Minibinder variants against the clostridial Veg protein

The starting design is a helical minibinder of 81 residues, modelled against a set of strands and an adjoining loop on the Veg protein from Clostridia. All structures and binding effects described here come from prediction, and none from an experiment.

Target sequence: MRTVNQDIKGTIDKVKEIKGQSFIIRVNRGRNRIETFEGVVESTYPAIFTVRAAGGELNSFSYNDILSKNILFYRKRK

Starting design: PEEEENLAELRRILQSPEKTKVFANVVRRKFGGTKNPKDVTLKEFKDAIIEAFNSGAELDTSSVRKNFEKSYKRVKKLLNQ

The predicted pose of the binder on its target:
């Protein structure tokens, strides 16, 4: 009953669901470097997805980054 | 039919110069622990991109060879900065 460790398909589906929506995104780059920025999931691919930052920069992440909590999505509040 | 769609998507991705940074990150993630990313060959680059964008499908990529070569040169230039 436990597919939590390898639930990549579920993660892909969730990322597709939030595609096009603006989020506050927190990224752990390692070595205690935490970045936070506003961005939108732009494209999804089998192993990676892309995020466009509000400043225009295109970033990429793997779905494993979500499973390991190295990238987190927070809805914006006004 | 599925191979045609995969090749068309791959061609579109490779023709996007803004994705050069994305390709560089794919290369760094796959090879950064074993070799200097600037030493990655065209074949290794191609395999890594197909793995990331096309589920590692076996594809005849001859029709997009020039696109791969152009993207590879851009990525190598970025990685040498």

Binder helix 2 lies against the strands. Its E18, K21 and R29 form salt bridges with target R52, E57 and D65, respectively, and its V22 rests on target L58 and S60. Binder I13 in helix 1, A52 and F53 in helix 3, and S55 in the following loop gather around target Y45, P46, A47 and I48. Each candidate is made from, and compared with, the best design so far, called the reference.

1. F53H replaces the helix 3 phenylalanine that lies against target Y45 and I48. The candidate underperforms in silico. H53 keeps both contacts and binder E9 gains a hydrogen bond to target Y45, but binder I13 leaves that tyrosine and binder R29 loses its salt bridge to target D65. Histidine is probably too polar for this hydrophobic patch.

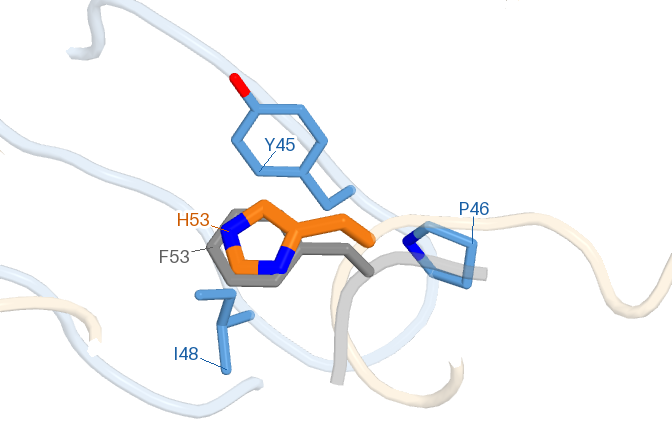
F53H beside target Y45, P46 and I48, with the old side chain gray, the new one orange and target residues blue. Only one of the repeated predictions is pictured each time, with dashes for its possible hydrogen bonds; only those that persist from model to model count as bonds in the text.

2. A52D alters a helix 3 residue that touches target I48 and shares a backbone hydrogen bond with target A47. This variant is predicted to bind more weakly. Its placement on the target is uncertain, but a carboxylate would plausibly be hard to accommodate where two backbones come so close.

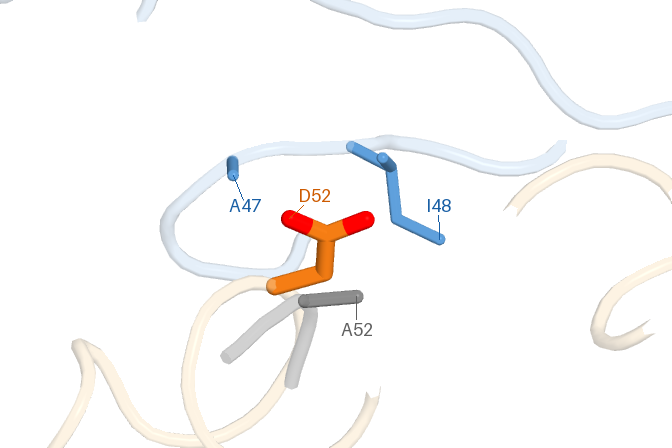
A52D with target A47 and I48.

3. K21V removes the helix 2 lysine that pairs with target E57. Predicted binding is about the same, and the reference stays. V21 only grazes target L58, and binder E18 no longer sits near the like charge of target E42. Either the salt bridge adds little or the eased repulsion offsets its loss.

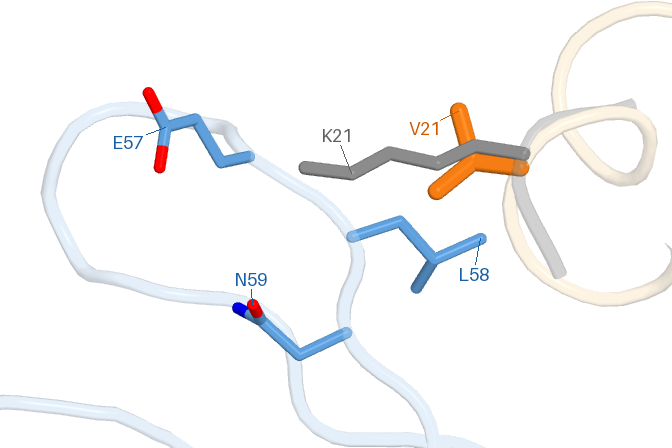
K21V near target E57, L58 and N59.

4. R12L changes a helix 1 arginine that just brushes target Y45. The candidate performs on a par with the reference in silico and is not kept. L12 has no lasting contact with the target, which suggests a peripheral position.

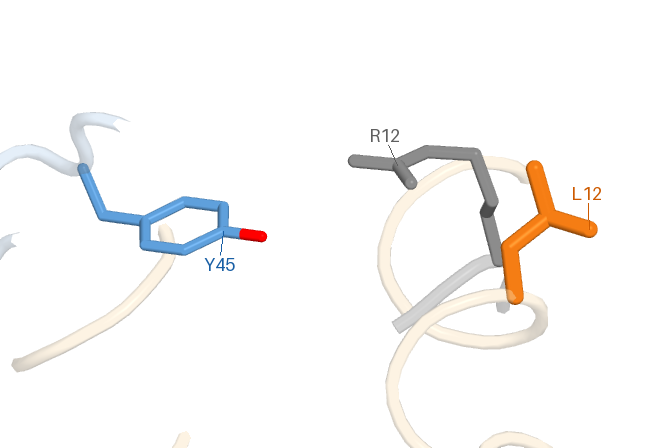
R12L and target Y45.

5. K21F+E51D replaces the lysine paired with target E57 and shortens a helix 3 glutamate in faint contact with target A47. The pair underperforms in silico. F21 finds no stable partner, while D51 remains at the fringe of target A47. The lost salt bridge alone is an unlikely cause, since K21V is tolerated, and the effects of the two replacements cannot be separated.

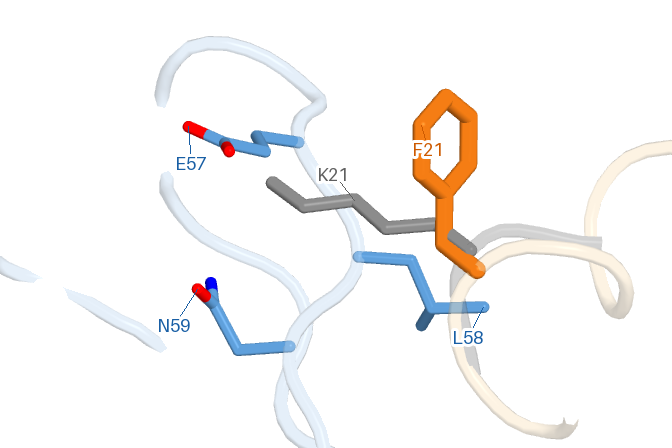
K21F near target E57, L58 and N59.

6. S55M lengthens the binder loop residue that sits against target P46. Binding is predicted to be far weaker. No reliable arrangement of the complex emerges, possibly because there is too little room beside the proline for a long side chain.

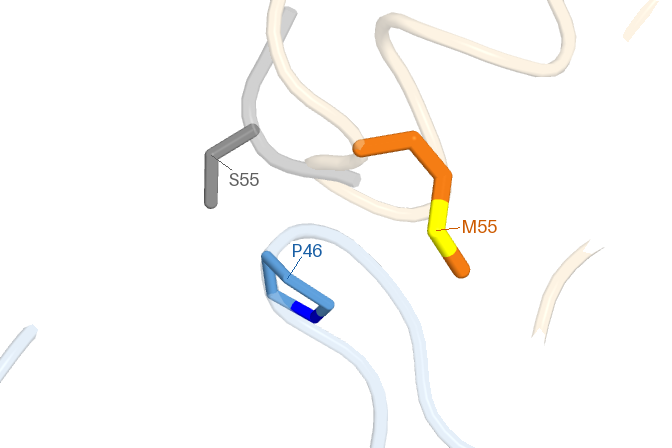
S55M beside target P46, with the variant overlaid on the reference pose.

7. E18I replaces a helix 2 glutamate that bridges to target R52, touches target L58 and lies near target E42. The candidate underperforms by a wide margin in silico, and its position on the target is unresolved. Isoleucine cannot pair with the arginine, a loss that seems to outweigh any relief from the neighboring negative charge.

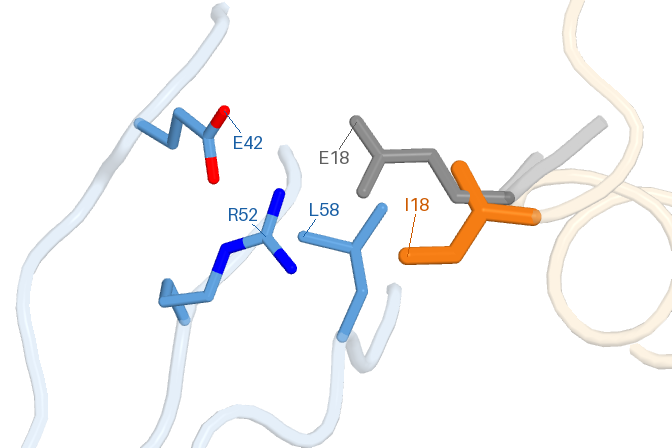
E18I among target E42, R52 and L58.

8. E18Y+S55F puts aromatic rings in place of the glutamate paired with target R52 and the serine against target P46. This variant is predicted to bind much more weakly. It has no dependable docked structure. Lost charge pairing and crowding at the proline are both plausible, as each position has already proved sensitive alone.

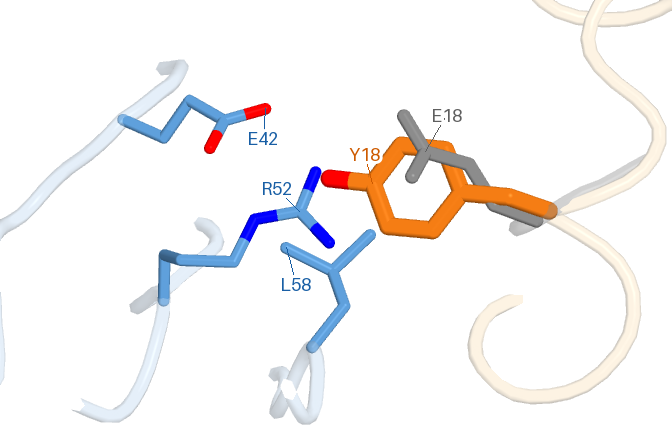
E18Y overlaid on the reference pose, with target E42, R52 and L58.

9. G33K+K66E changes a binder loop residue and a helix 4 residue, neither in regular contact with the target. Predicted binding is essentially unchanged, and neither replacement is retained. The new side chains also stay clear of the target, which likely explains why their charges matter little.

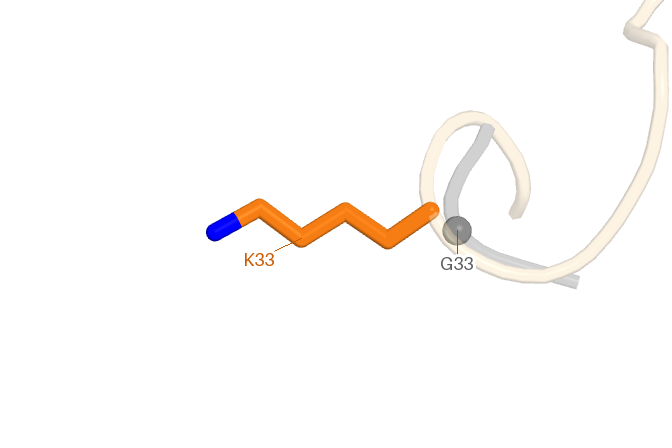
G33K, with no target residue near enough to draw.

10. E18Q swaps the glutamate that contacts target R52 and L58 for its neutral amide. The candidate underperforms in silico. Q18 hydrogen-bonds to target R52, but the salt bridge and the contact with target L58 are gone. The setback is smaller than with isoleucine, suggesting that a polar group partly satisfies the arginine and a negative charge serves it better.

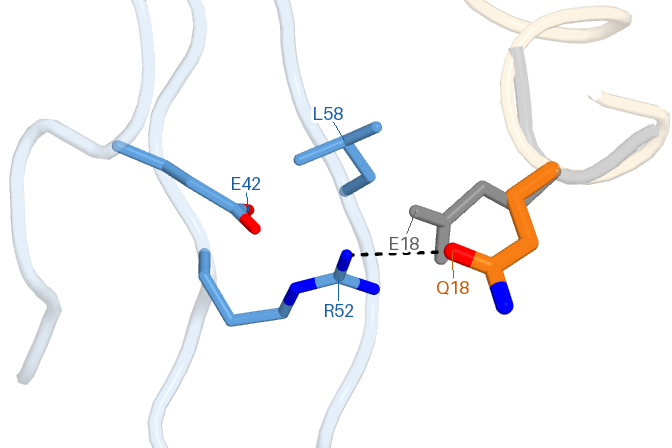
E18Q among target E42, R52 and L58.

11. V22E introduces a charge where helix 2 meets target L58 and S60. Much weaker binding is predicted. The binder no longer settles into a trustworthy position, probably because burying a carboxylate in place of a compact hydrophobic group is costly.

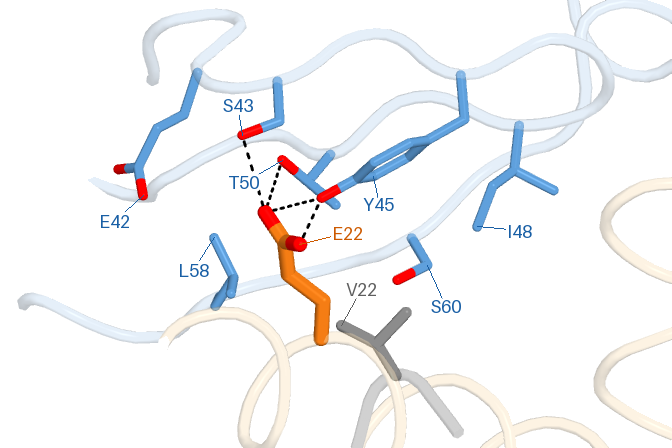
V22E and surrounding target residues, including I48, T50, L58 and S60.

12. F53M exchanges the ring lying against target Y45 and I48 for a flexible side chain. The candidate outperforms in silico and becomes the reference. M53 holds both contacts, and binder N25 gains a hydrogen bond to the backbone of target S60. Unlike histidine, methionine keeps the site nonpolar, and its flexibility may let helix 2 seat better.

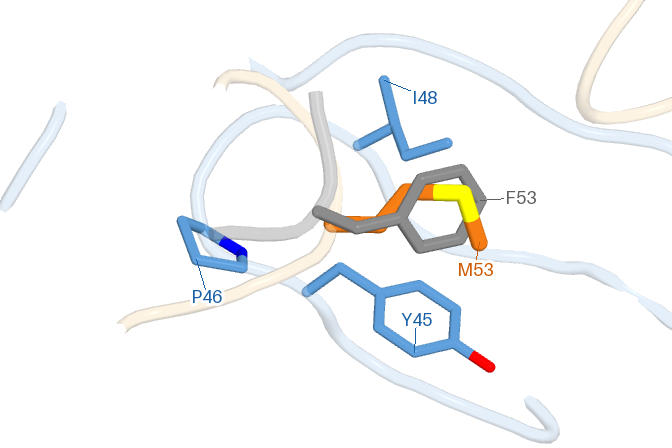
F53M beside target Y45, P46 and I48.

13. I13W+N54I enlarges the helix 1 residue resting on target Y45 and replaces a helix 3 asparagine that skims target P46. The combination falls far short of the reference in silico. Its contacts cannot be read with confidence. Tryptophan may crowd the tyrosine, though neither replacement is tested alone.

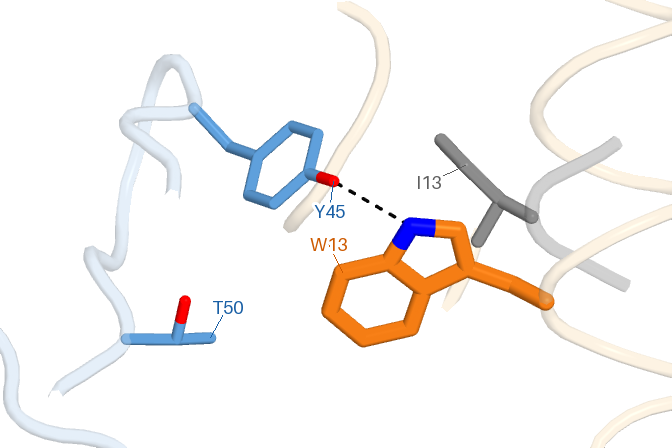
I13W with target Y45 and T50.

14. V22W+M53V adds bulk against target L58 and S60 and shortens the side chain that reaches target Y45 and I48. The candidate is predicted to bind far more weakly, with no well-defined binding mode. Tryptophan could overfill its site, or valine could be too short for the hydrophobic patch, or both.

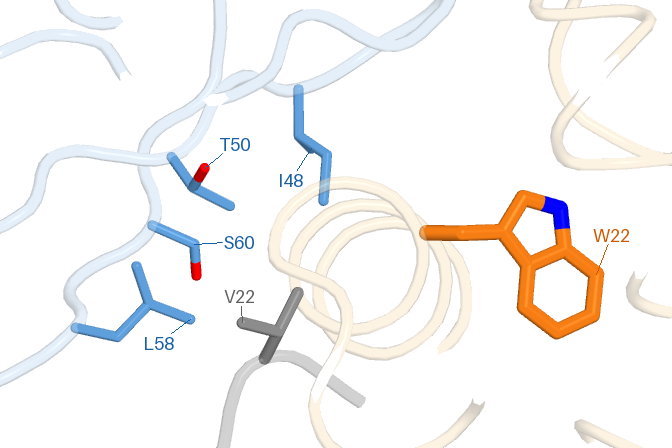
V22W overlaid on the reference pose, with target I48, T50, L58 and S60.

15. N54F places an aromatic ring at the helix 3 position that skims target P46. Tighter binding is predicted, so N54F joins F53M in the reference. F54 itself still makes only marginal contact with the proline. Elsewhere, binder K19 comes to rest on target L58, while binder I13 loosens from target Y45. These contacts do not clearly explain the gain.

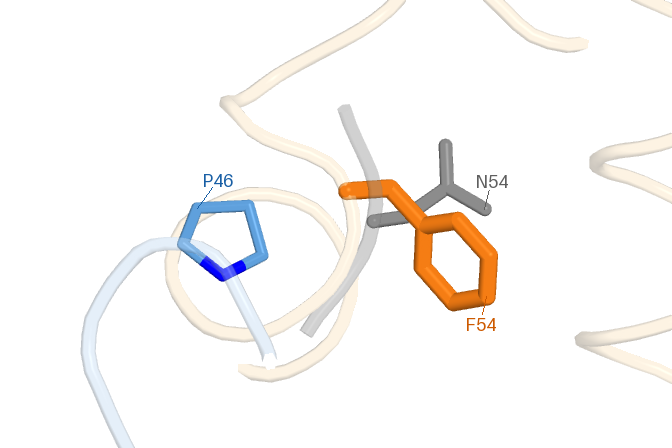
N54F and target P46.

16. I13L+S55G reshapes the helix 1 residue that now only brushes target Y45 and removes the loop side chain against target P46. The candidate outperforms the reference in silico, and both replacements carry forward. L13 lies against the tyrosine, while G55 makes little contact with the proline. Leucine may fit the ring better, and glycine may ease a turn that appears intolerant of bulk, but neither can be credited alone.

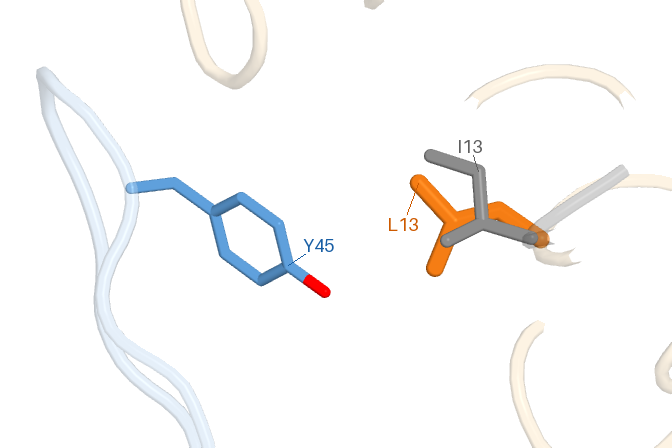
I13L and target Y45.

17. K21R replaces a lysine that, in the current reference, pairs with target E57 and hydrogen-bonds to the backbone of target L58. The candidate is about level in silico, so lysine stays. R21 preserves both interactions and also leans against target E57. The added contact apparently brings little at this position.

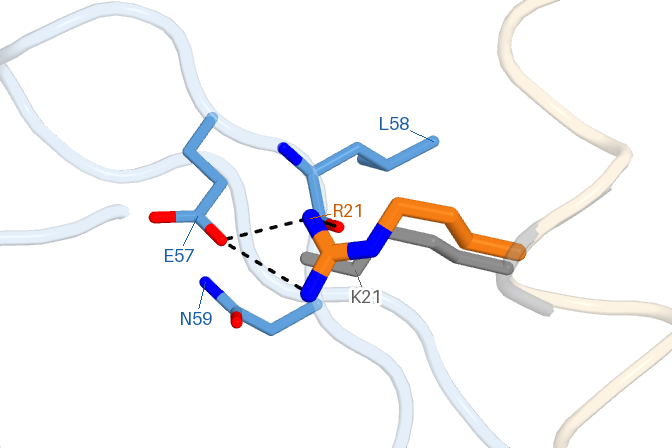
K21R near target E57, L58 and N59.

The best design overall is candidate 16, which carries I13L+F53M+N54F+S55G. It is predicted to bind far more tightly than the starting design, and its interface is modelled with confidence.

Final design: PEEEENLAELRRLLQSPEKTKVFANVVRRKFGGTKNPKDVTLKEFKDAIIEAMFGGAELDTSSVRKNFEKSYKRVKKLLNQ

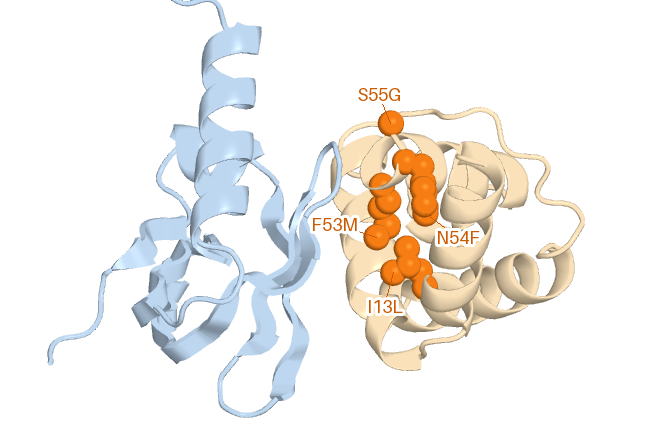
The final complex, with the target pale blue, the binder pale orange and side chains that differ from the start as orange spheres.

Along the target's strands, the predictions favor a helix with a negative charge at binder position 18 for target R52 and a compact hydrophobic residue at position 22, where valine ends up against target T50 and S60. Binder position 21 pairs with target E57 when it is lysine or arginine, but also tolerates valine. Binder K19 contacts target L58, binder N25 hydrogen-bonds to target S60, and binder R29 engages target S62 and D65, although no candidate tests these positions.

Around the target's loop, the predictions favor methionine at binder position 53 for target Y45 and I48, alanine at 52 for the backbone approach to target A47, phenylalanine at 54, and leucine at 13 together with glycine at 55. They argue against removing the binder's charge at 18, placing an acid at 22 or 52, using histidine at 53, or adding bulk at 55. Tryptophan at 13 or 22 also looks unfavorable, though that evidence comes only from paired replacements.